Designing a minibinder for an S-type pyocin domain-containing protein

The target is a bacterial S-type pyocin domain-containing protein, possibly a single domain of it.

Target sequence: MLSSPYGETNAKGKYSGRDYNSDKAGGPIQDLDWKTATIDREGVDKVKLHTGRFGESAENVVMIDRLEKILKGELQPTDTDKRFYTHEIRELERYRAVGVLDGVSPDDDGVTWNNTHTATLEDYKLSSDRSLLYTPEALKAGDE

Starting binder sequence: NRKELFKRLKEDEELAKKFVKENKKDLRKLADTMDTGMSLKEQAEYLKSMGFSDEETSVLMKLFVYAYPD

In silico complex, binder last:
């Protein structure tokens, strides 16, 4: 366990490879499955709530537009859509569990994000490869 | 000047988000100079080695969270 000015970490994500603090991640690692996701209005609204706390990003705009089309039956969900959807909702749950109010961005140098994001990746046994959460089109939009 | 800008970015969250949106490429380019396996501690030490103060480093690490969504 190492102490630092930007937050203490006490664990390394088995799948993500990221250092994090498991005591400040919003609860223990779960064994969750993104493949069983059902994309619905309530969940998409949660995705919007959580992504919106970080400000607008081109990647998230693309992914949210995809989720809206999926709700309308205009697009079939892919594995990437399901991983993005479940990741954002689970990370929101972890934010709430550590006491962050909805829509608030903690002023803690990214510590809350790092701990909750890492634990969320571990919940679903995902690496930190962004292509697991974002379609190529979303990533290209972010590069613009 | 940089010191005054970073103080404002620290104190005003909406300004920080706007700054990230307007400077996304430069911020991502800086973030990309760091090893993807770096912990937050390692990232902070790297930024300080580049000449950023403790306060500037803290602000930059917040800005990176906004610049690289997930």
């Amino acid at each position: 366990m190492l102490s630092s000015p930007y937050g203490e970490t006490n664990a390394k994500g088995k799948y993500s490879g990221r250092d994090y603090n498991s005591d400040k991640a919003g609860g223990p690692i779960q064994d969750l499955d993104w493949k069983t996701a059902t994309i619905d209005r309530e969940g998409v609204d949660k995705v919007k709530l959580h992504t919106g706390r970080f400000g607008e990003s081109a990647e998230n705009v693309v992914m949210i537009d995809r989720l809206e089309k999926i709700l309308k039956g205009e697009l079939q969900p892919t594995d990437t859509d399901k991983r993005f959807y479940t990741h954002e909702i689970r990370e929101l749950e972890r934010y709430r569990a550590v006491g962050v109010l909805d829509g608030v961005s903690p002023d803690d140098d990214g510590v809350t994000w790092n701990n909750t994001h890492t634990a969320t990746l571990e919940d679903y046994k995902l690496s930190s490869d962004r292509s697991l959460l974002y379609t190529p089109e979303a990533l290209k939009a972010g590069d613009e | 000047n940089r010191k005054e800008l970073f103080k404002r970015l620290k104190e005003d969250e909406e300004l920080a988000k706007k700054f990230v949106k307007e400077n996304k490429k430069d911020l991502r380019k800086l973030a990309d100079t760091m090893d993807t396996g770096m912990s937050l501690k390692e990232q902070a030490e790297y930024l300080k080695s580049m000449g950023f103060s403790d306060e500037e480093t803290s602000v930059l690490m917040k800005l990176f969270v906004y610049a690289y969504p997930d």

All structures and outcomes described here are model predictions, and none has been tested in an experiment.

The first step, P69D, is predicted to be very harmful. In the starting binder, P69 lies in the terminal loop against target S57 and E59. With aspartate, the model finds no reliable binding arrangement, perhaps because the loop loses rigidity and gains a negative charge beside E59. The starting design remains the baseline, the best design so far, on which each change is made.

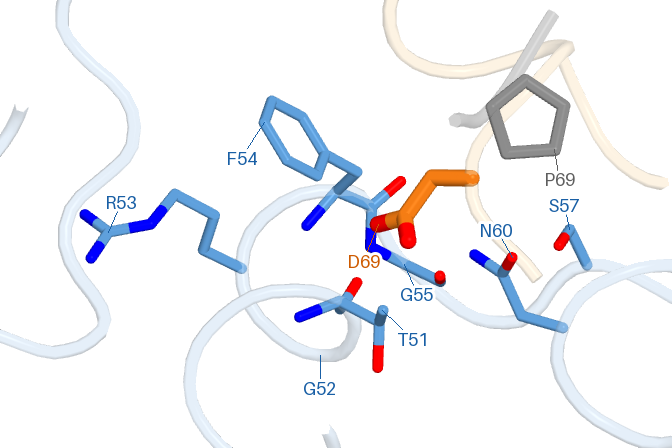
P69D overlaid on the earlier pose near target F54, S57 and N60, with the old side chain gray, the new one orange and target residues blue. Here and below, any dashes link polar atoms that lie close in one sampled model; the text counts only contacts that most of the models share.

With T57I, in the binder's fourth helix, the modelled interaction gets stronger. Threonine rests against target Y6, whereas isoleucine only grazes P5, so direct contact hardly explains the gain. Elsewhere, binder K10 gains a salt bridge to target D109, and binder L40 leaves target V111 and N114, suggesting that the interface resettles. T57I joins the baseline.

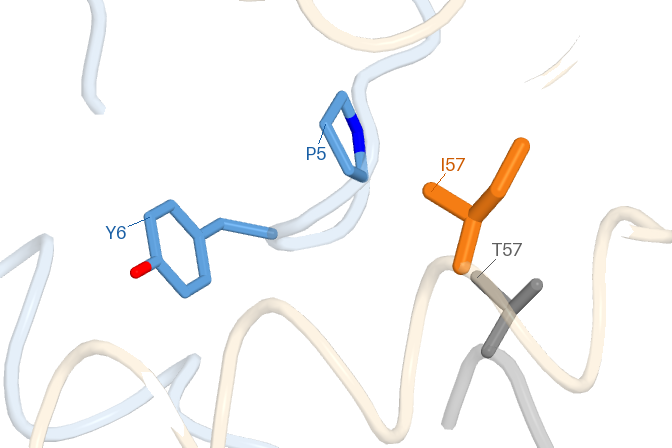
T57I beside target P5 and Y6.

K17G, in the second helix, is predicted to do great harm. The lysine lies against target F54 and hydrogen-bonds to S105 and the R53 backbone. Glycine yields no dependable complex, plausibly because it leaves that surface uncovered and loosens the helix.

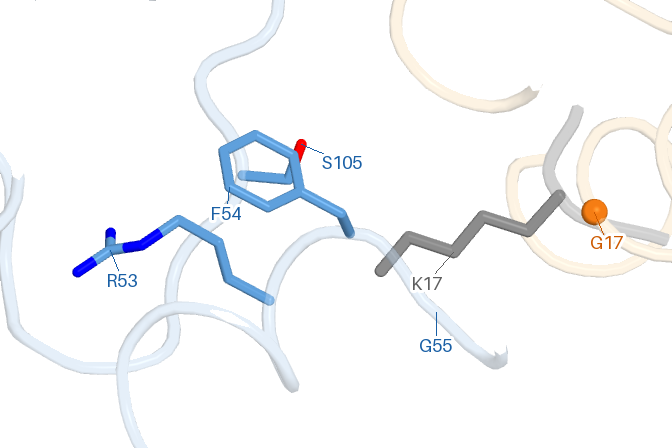
K17G with target R53, F54, G55 and S105.

Next door, K18E is predicted to be harmless but brings no benefit. Neither side chain keeps a steady contact with the target, which probably explains why reversing the charge matters so little. The baseline keeps K18.

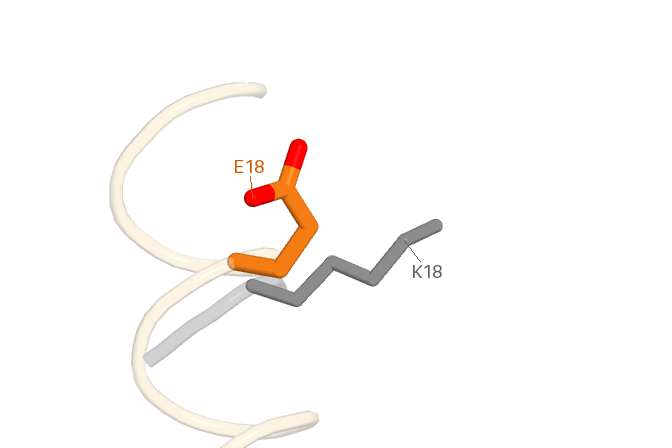
K18E, with no target residue near enough to be drawn.

The modelled interaction becomes far weaker with K17D, and the binder finds no convincing placement. Aspartate is probably too short and polar to cover target F54, and it cannot donate lysine's hydrogen bonds to R53 and S105.

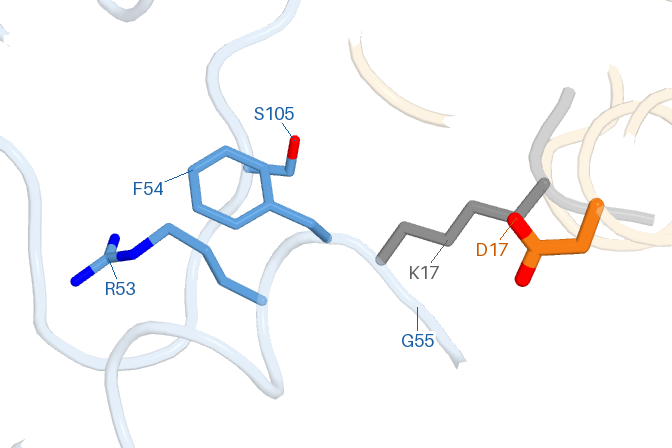
K17D alongside target R53, F54, G55 and S105.

K17F is predicted to be helpful. Phenylalanine gives up the lysine's hydrogen bonds and lies against target F54 and G55, where the exposed ring and the lack of a glycine side chain plausibly suit a flat, nonpolar partner. Binder K10 also gains a salt bridge to target D107, while binder K21 loses its bridge to target E56. F17 is carried forward.

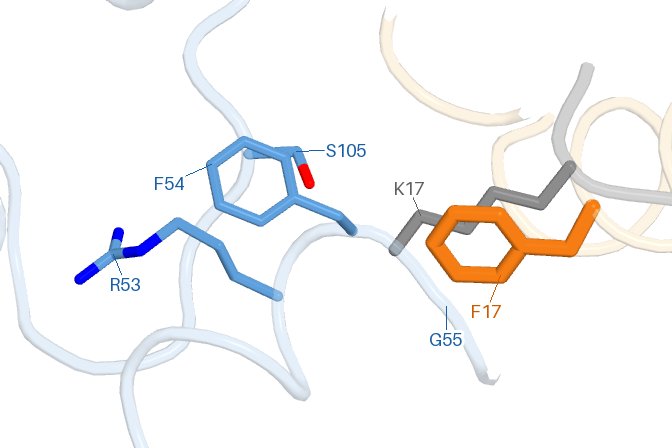
K17F next to target R53, F54, G55 and S105.

E13G, also in the second helix, makes the modelled interaction much weaker, leaving no trustworthy pose. The glutamate only brushes target S105, so its contacts do not account for the loss. Glycine may destabilize the helix.

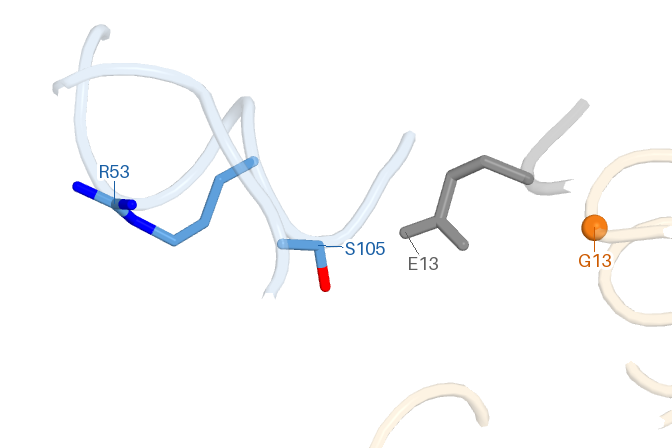
E13G near target R53 and S105.

E13M is likewise predicted to be very harmful, and again no reliable complex forms. Methionine suits helices, so glycine's flexibility cannot explain both results. The glutamate may matter for its charge or for a role within the binder, but its faint contact with target S105 leaves this open.

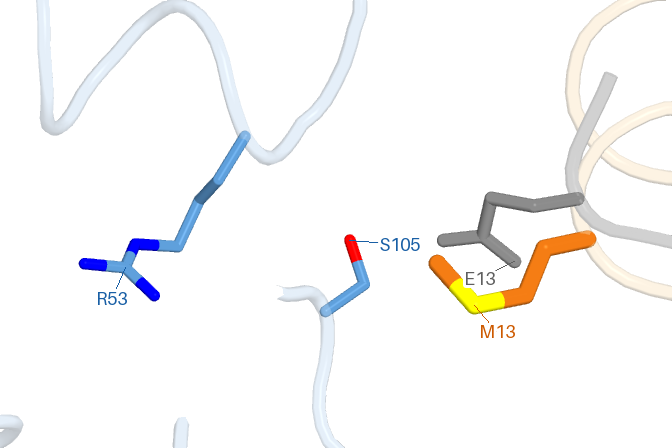
E13M superimposed on the earlier pose, near target R53 and S105.

K62A, in the fourth helix, weakens the modelled interaction. Both lysine and alanine touch target D109, but alanine offers less surface and no positive charge to this acidic loop, which is the likely cost. The baseline keeps K62.

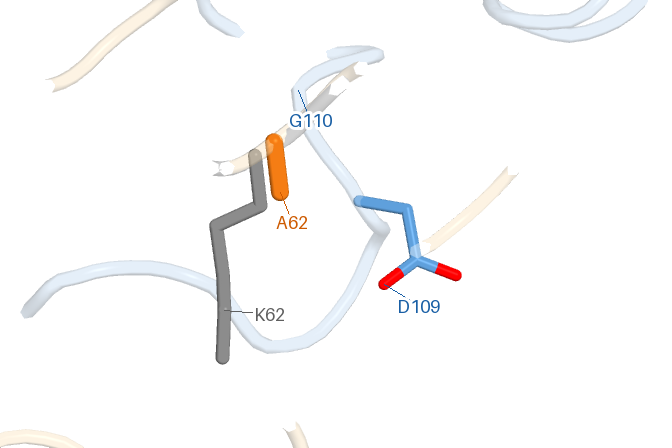
K62A beside target D109 and G110.

For F17W, the prediction is severe harm. Phenylalanine sits against target F54 and G55, whereas tryptophan gives no credible bound arrangement. Its larger double ring may not fit the space.

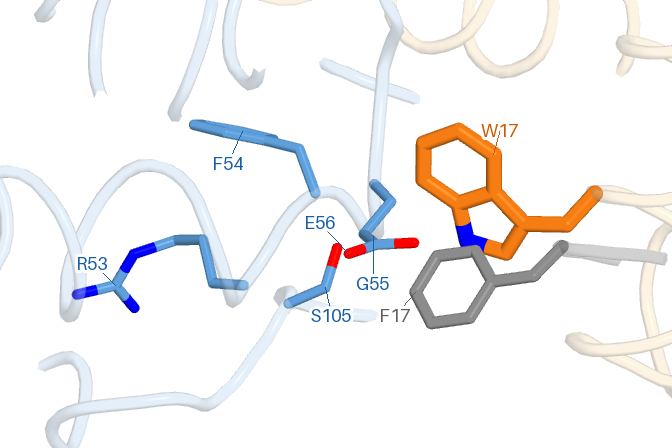
F17W among target R53, F54, G55, E56 and S105.

F17Y also makes the modelled interaction far weaker. Tyrosine keeps the contacts with target F54 and G55 and adds hydrogen bonds to S105 and the R53 backbone. Meanwhile, binder K10 loses its salt bridge to target D107, and binder E13 ends up near that same acid. The hydroxyl may pull the binder into a less favorable position, though the contacts do not clearly explain so large a drop. F17 stays.

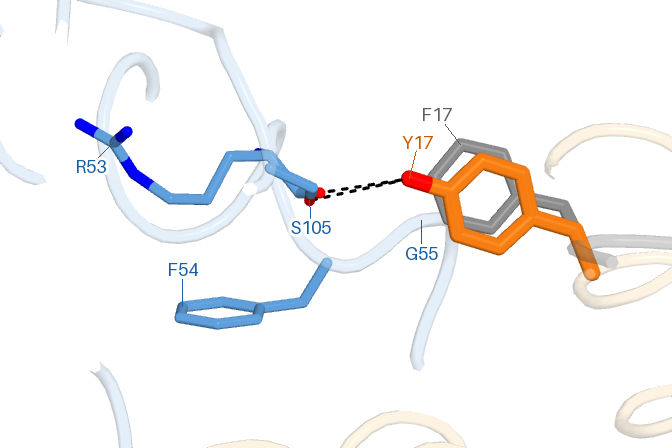
F17Y with target R53, F54, G55 and S105.

K10M, in the first helix, is predicted to be harmful. Lysine forms salt bridges with target D107 and D109, while methionine makes no lasting contact. Binder K62 picks up a bridge to D107, but apparently does not make up for the missing charge.

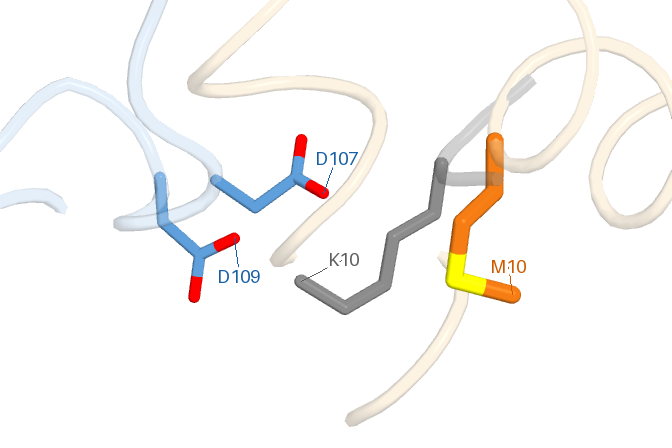
K10M near target D107 and D109.

L40F, in the third helix, leaves the modelled interaction about unchanged. Leucine touches target S4, P5 and Y6, and phenylalanine keeps these while reaching D19 and N114. There seems to be room for a ring, but the wider contact brings no predicted gain, and the baseline retains L40.

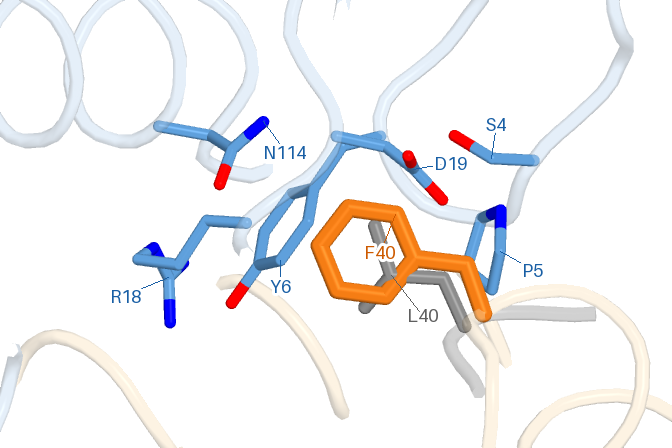
L40F among target S4, P5, Y6, D19 and N114.

With F17R, the modelled interaction weakens drastically, and the model cannot place the binder with confidence. Arginine replaces the ring against target F54 and G55 with a bulky charged group. Because lysine supports a complex here, positive charge alone is unlikely to be the cause, and shape may matter more.

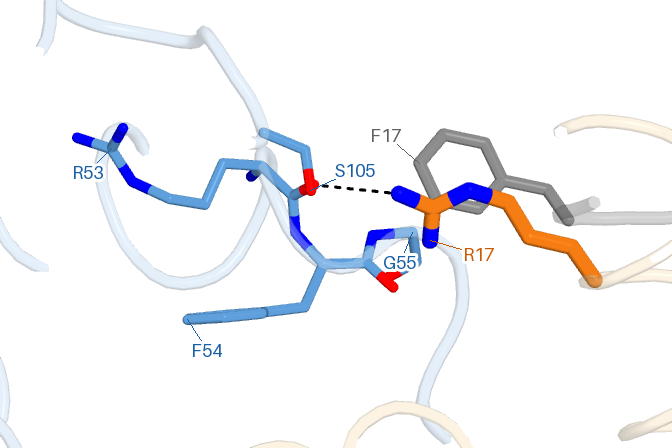
F17R beside target R53, F54, G55 and S105.

Y66V, in the fourth helix, is predicted to be highly harmful. The tyrosine contacts target F54, the same residue that binder F17 covers. No well-defined complex emerges with valine, which is probably too short to reach F54 and is also less suited to a helix.

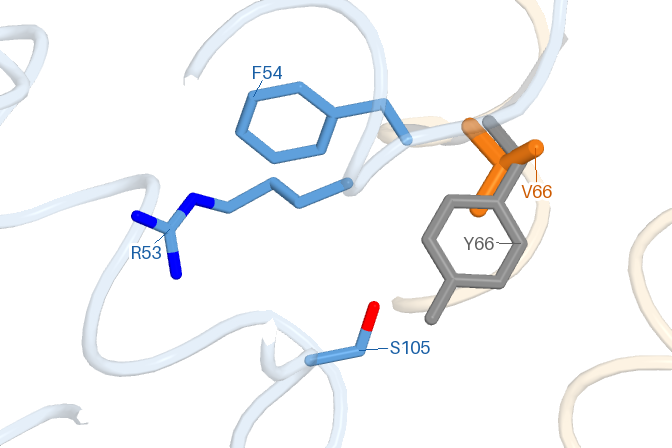
Y66V overlaid on the earlier pose, with target R53, F54 and S105.

D70Q, at the binder's last residue, makes the modelled interaction much stronger. Aspartate rests against target H117, while the longer, neutral glutamine lies against W113. Shedding a negative charge may help, since D70 sits close to target E91 in the starting complex. The interface also shifts: binder L40 moves from target S4 and P5 back to V111 and N114, and binder K10 loses its bridge to target D109 but keeps D107. Q70 enters the baseline.

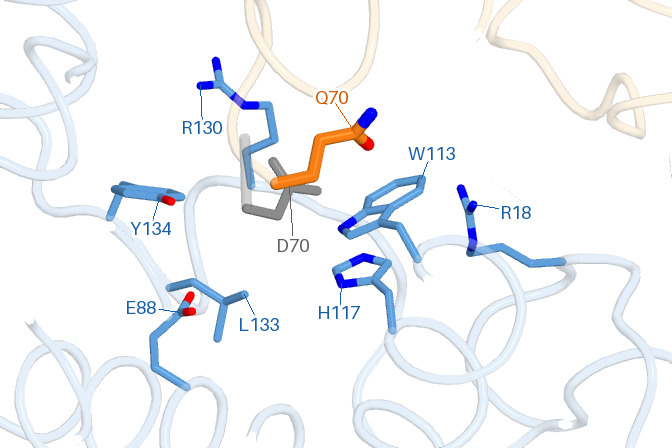
D70Q with target E88, W113, H117, R130 and Y134.

S58T, in the fourth helix, is predicted to be very harmful despite adding only a methyl group. Serine hydrogen-bonds to target D109, whereas threonine merely touches it, perhaps because branching turns the hydroxyl away. Binder K10 also switches from target D107 to D109, and binder L40 loses target V111. S58 is retained.

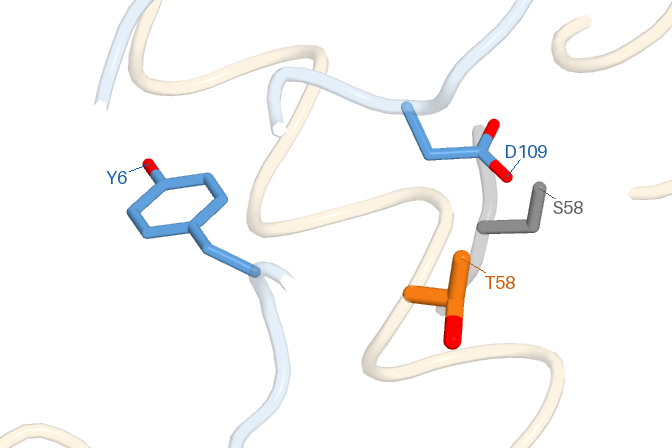
S58T near target Y6 and D109.

The modelled interaction is far weaker with L40I. Leucine now lies against target V111 and N114, but isoleucine contacts S4, P5 and D19 instead, and binder A44 and I57 both lose target Y6. Phenylalanine was tolerated on an earlier baseline, so the likelier problem is branching next to the backbone rather than size.

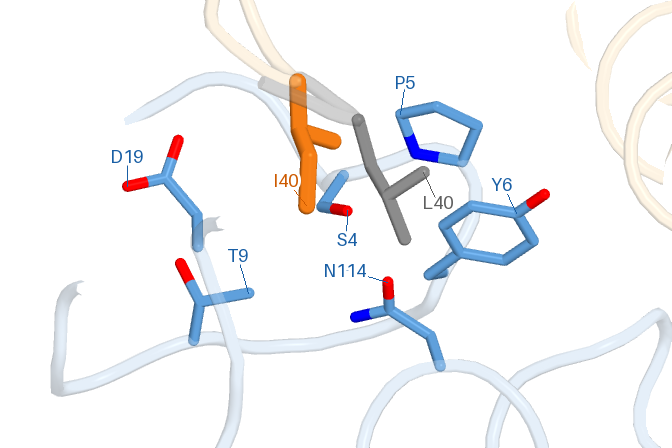
L40I, with the old binder laid onto the new pose, near target S4, P5, Y6, D19 and N114.

K10E is predicted to do serious harm. The salt bridge to target D107 gives way to a close approach of like charges, even as binder K62 forms its own bridge to D107. The ordering at position 10, with lysine best, neutral methionine worse and glutamate showing the larger drop, fits a preference for positive charge. K10 stays.

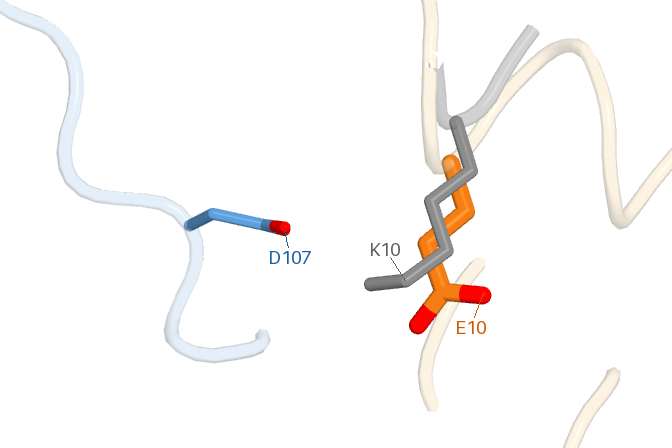
K10E beside target D107.

The best design overall carries K17F, T57I and D70Q, and its modelled interaction is much stronger than that of the starting binder, with a confidently predicted interface.

Final binder sequence: NRKELFKRLKEDEELAFKFVKENKKDLRKLADTMDTGMSLKEQAEYLKSMGFSDEEISVLMKLFVYAYPQ

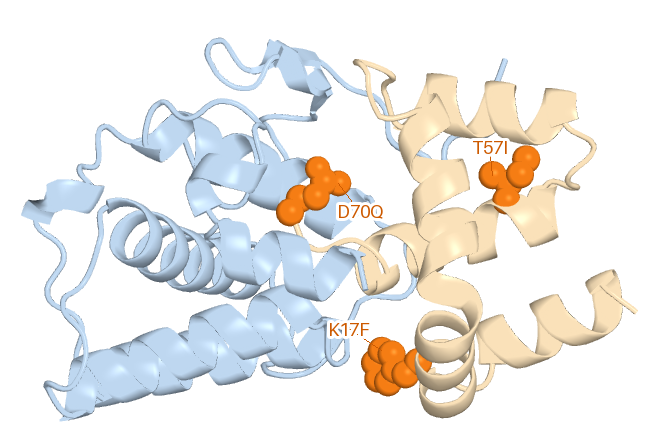
The whole final complex, with the target pale blue, the binder pale orange and the side chains that differ from the start as orange spheres.

For this target, the predictions favor nonpolar cover over F54, supplied by binder F17, V65 and Y66. Position 17 does best with phenylalanine, tolerates lysine, and fares badly with glycine, aspartate, arginine, tyrosine or tryptophan. Position 66 prefers its tyrosine to valine. Facing the target's acidic D107 and D109, the predictions favor lysine at binder positions 10 and 62 and a hydrogen-bonding serine at 58, with acid at 10 and threonine at 58 to be avoided.

Against target V111 and N114, they favor binder L40 over isoleucine, and against target Y6, binder I57 over threonine. At the binder's tail, they favor P69 beside target S57 and E59 and a neutral Q70 against target W113, with aspartate disfavored at both positions. Binder E13 is worth keeping although its role is unexplained, while position 18 tolerates either charge. Binder K24 and R28 hydrogen-bond to the backbone of target G142, and R28 pairs with target E59, but neither was varied, so their importance is unknown.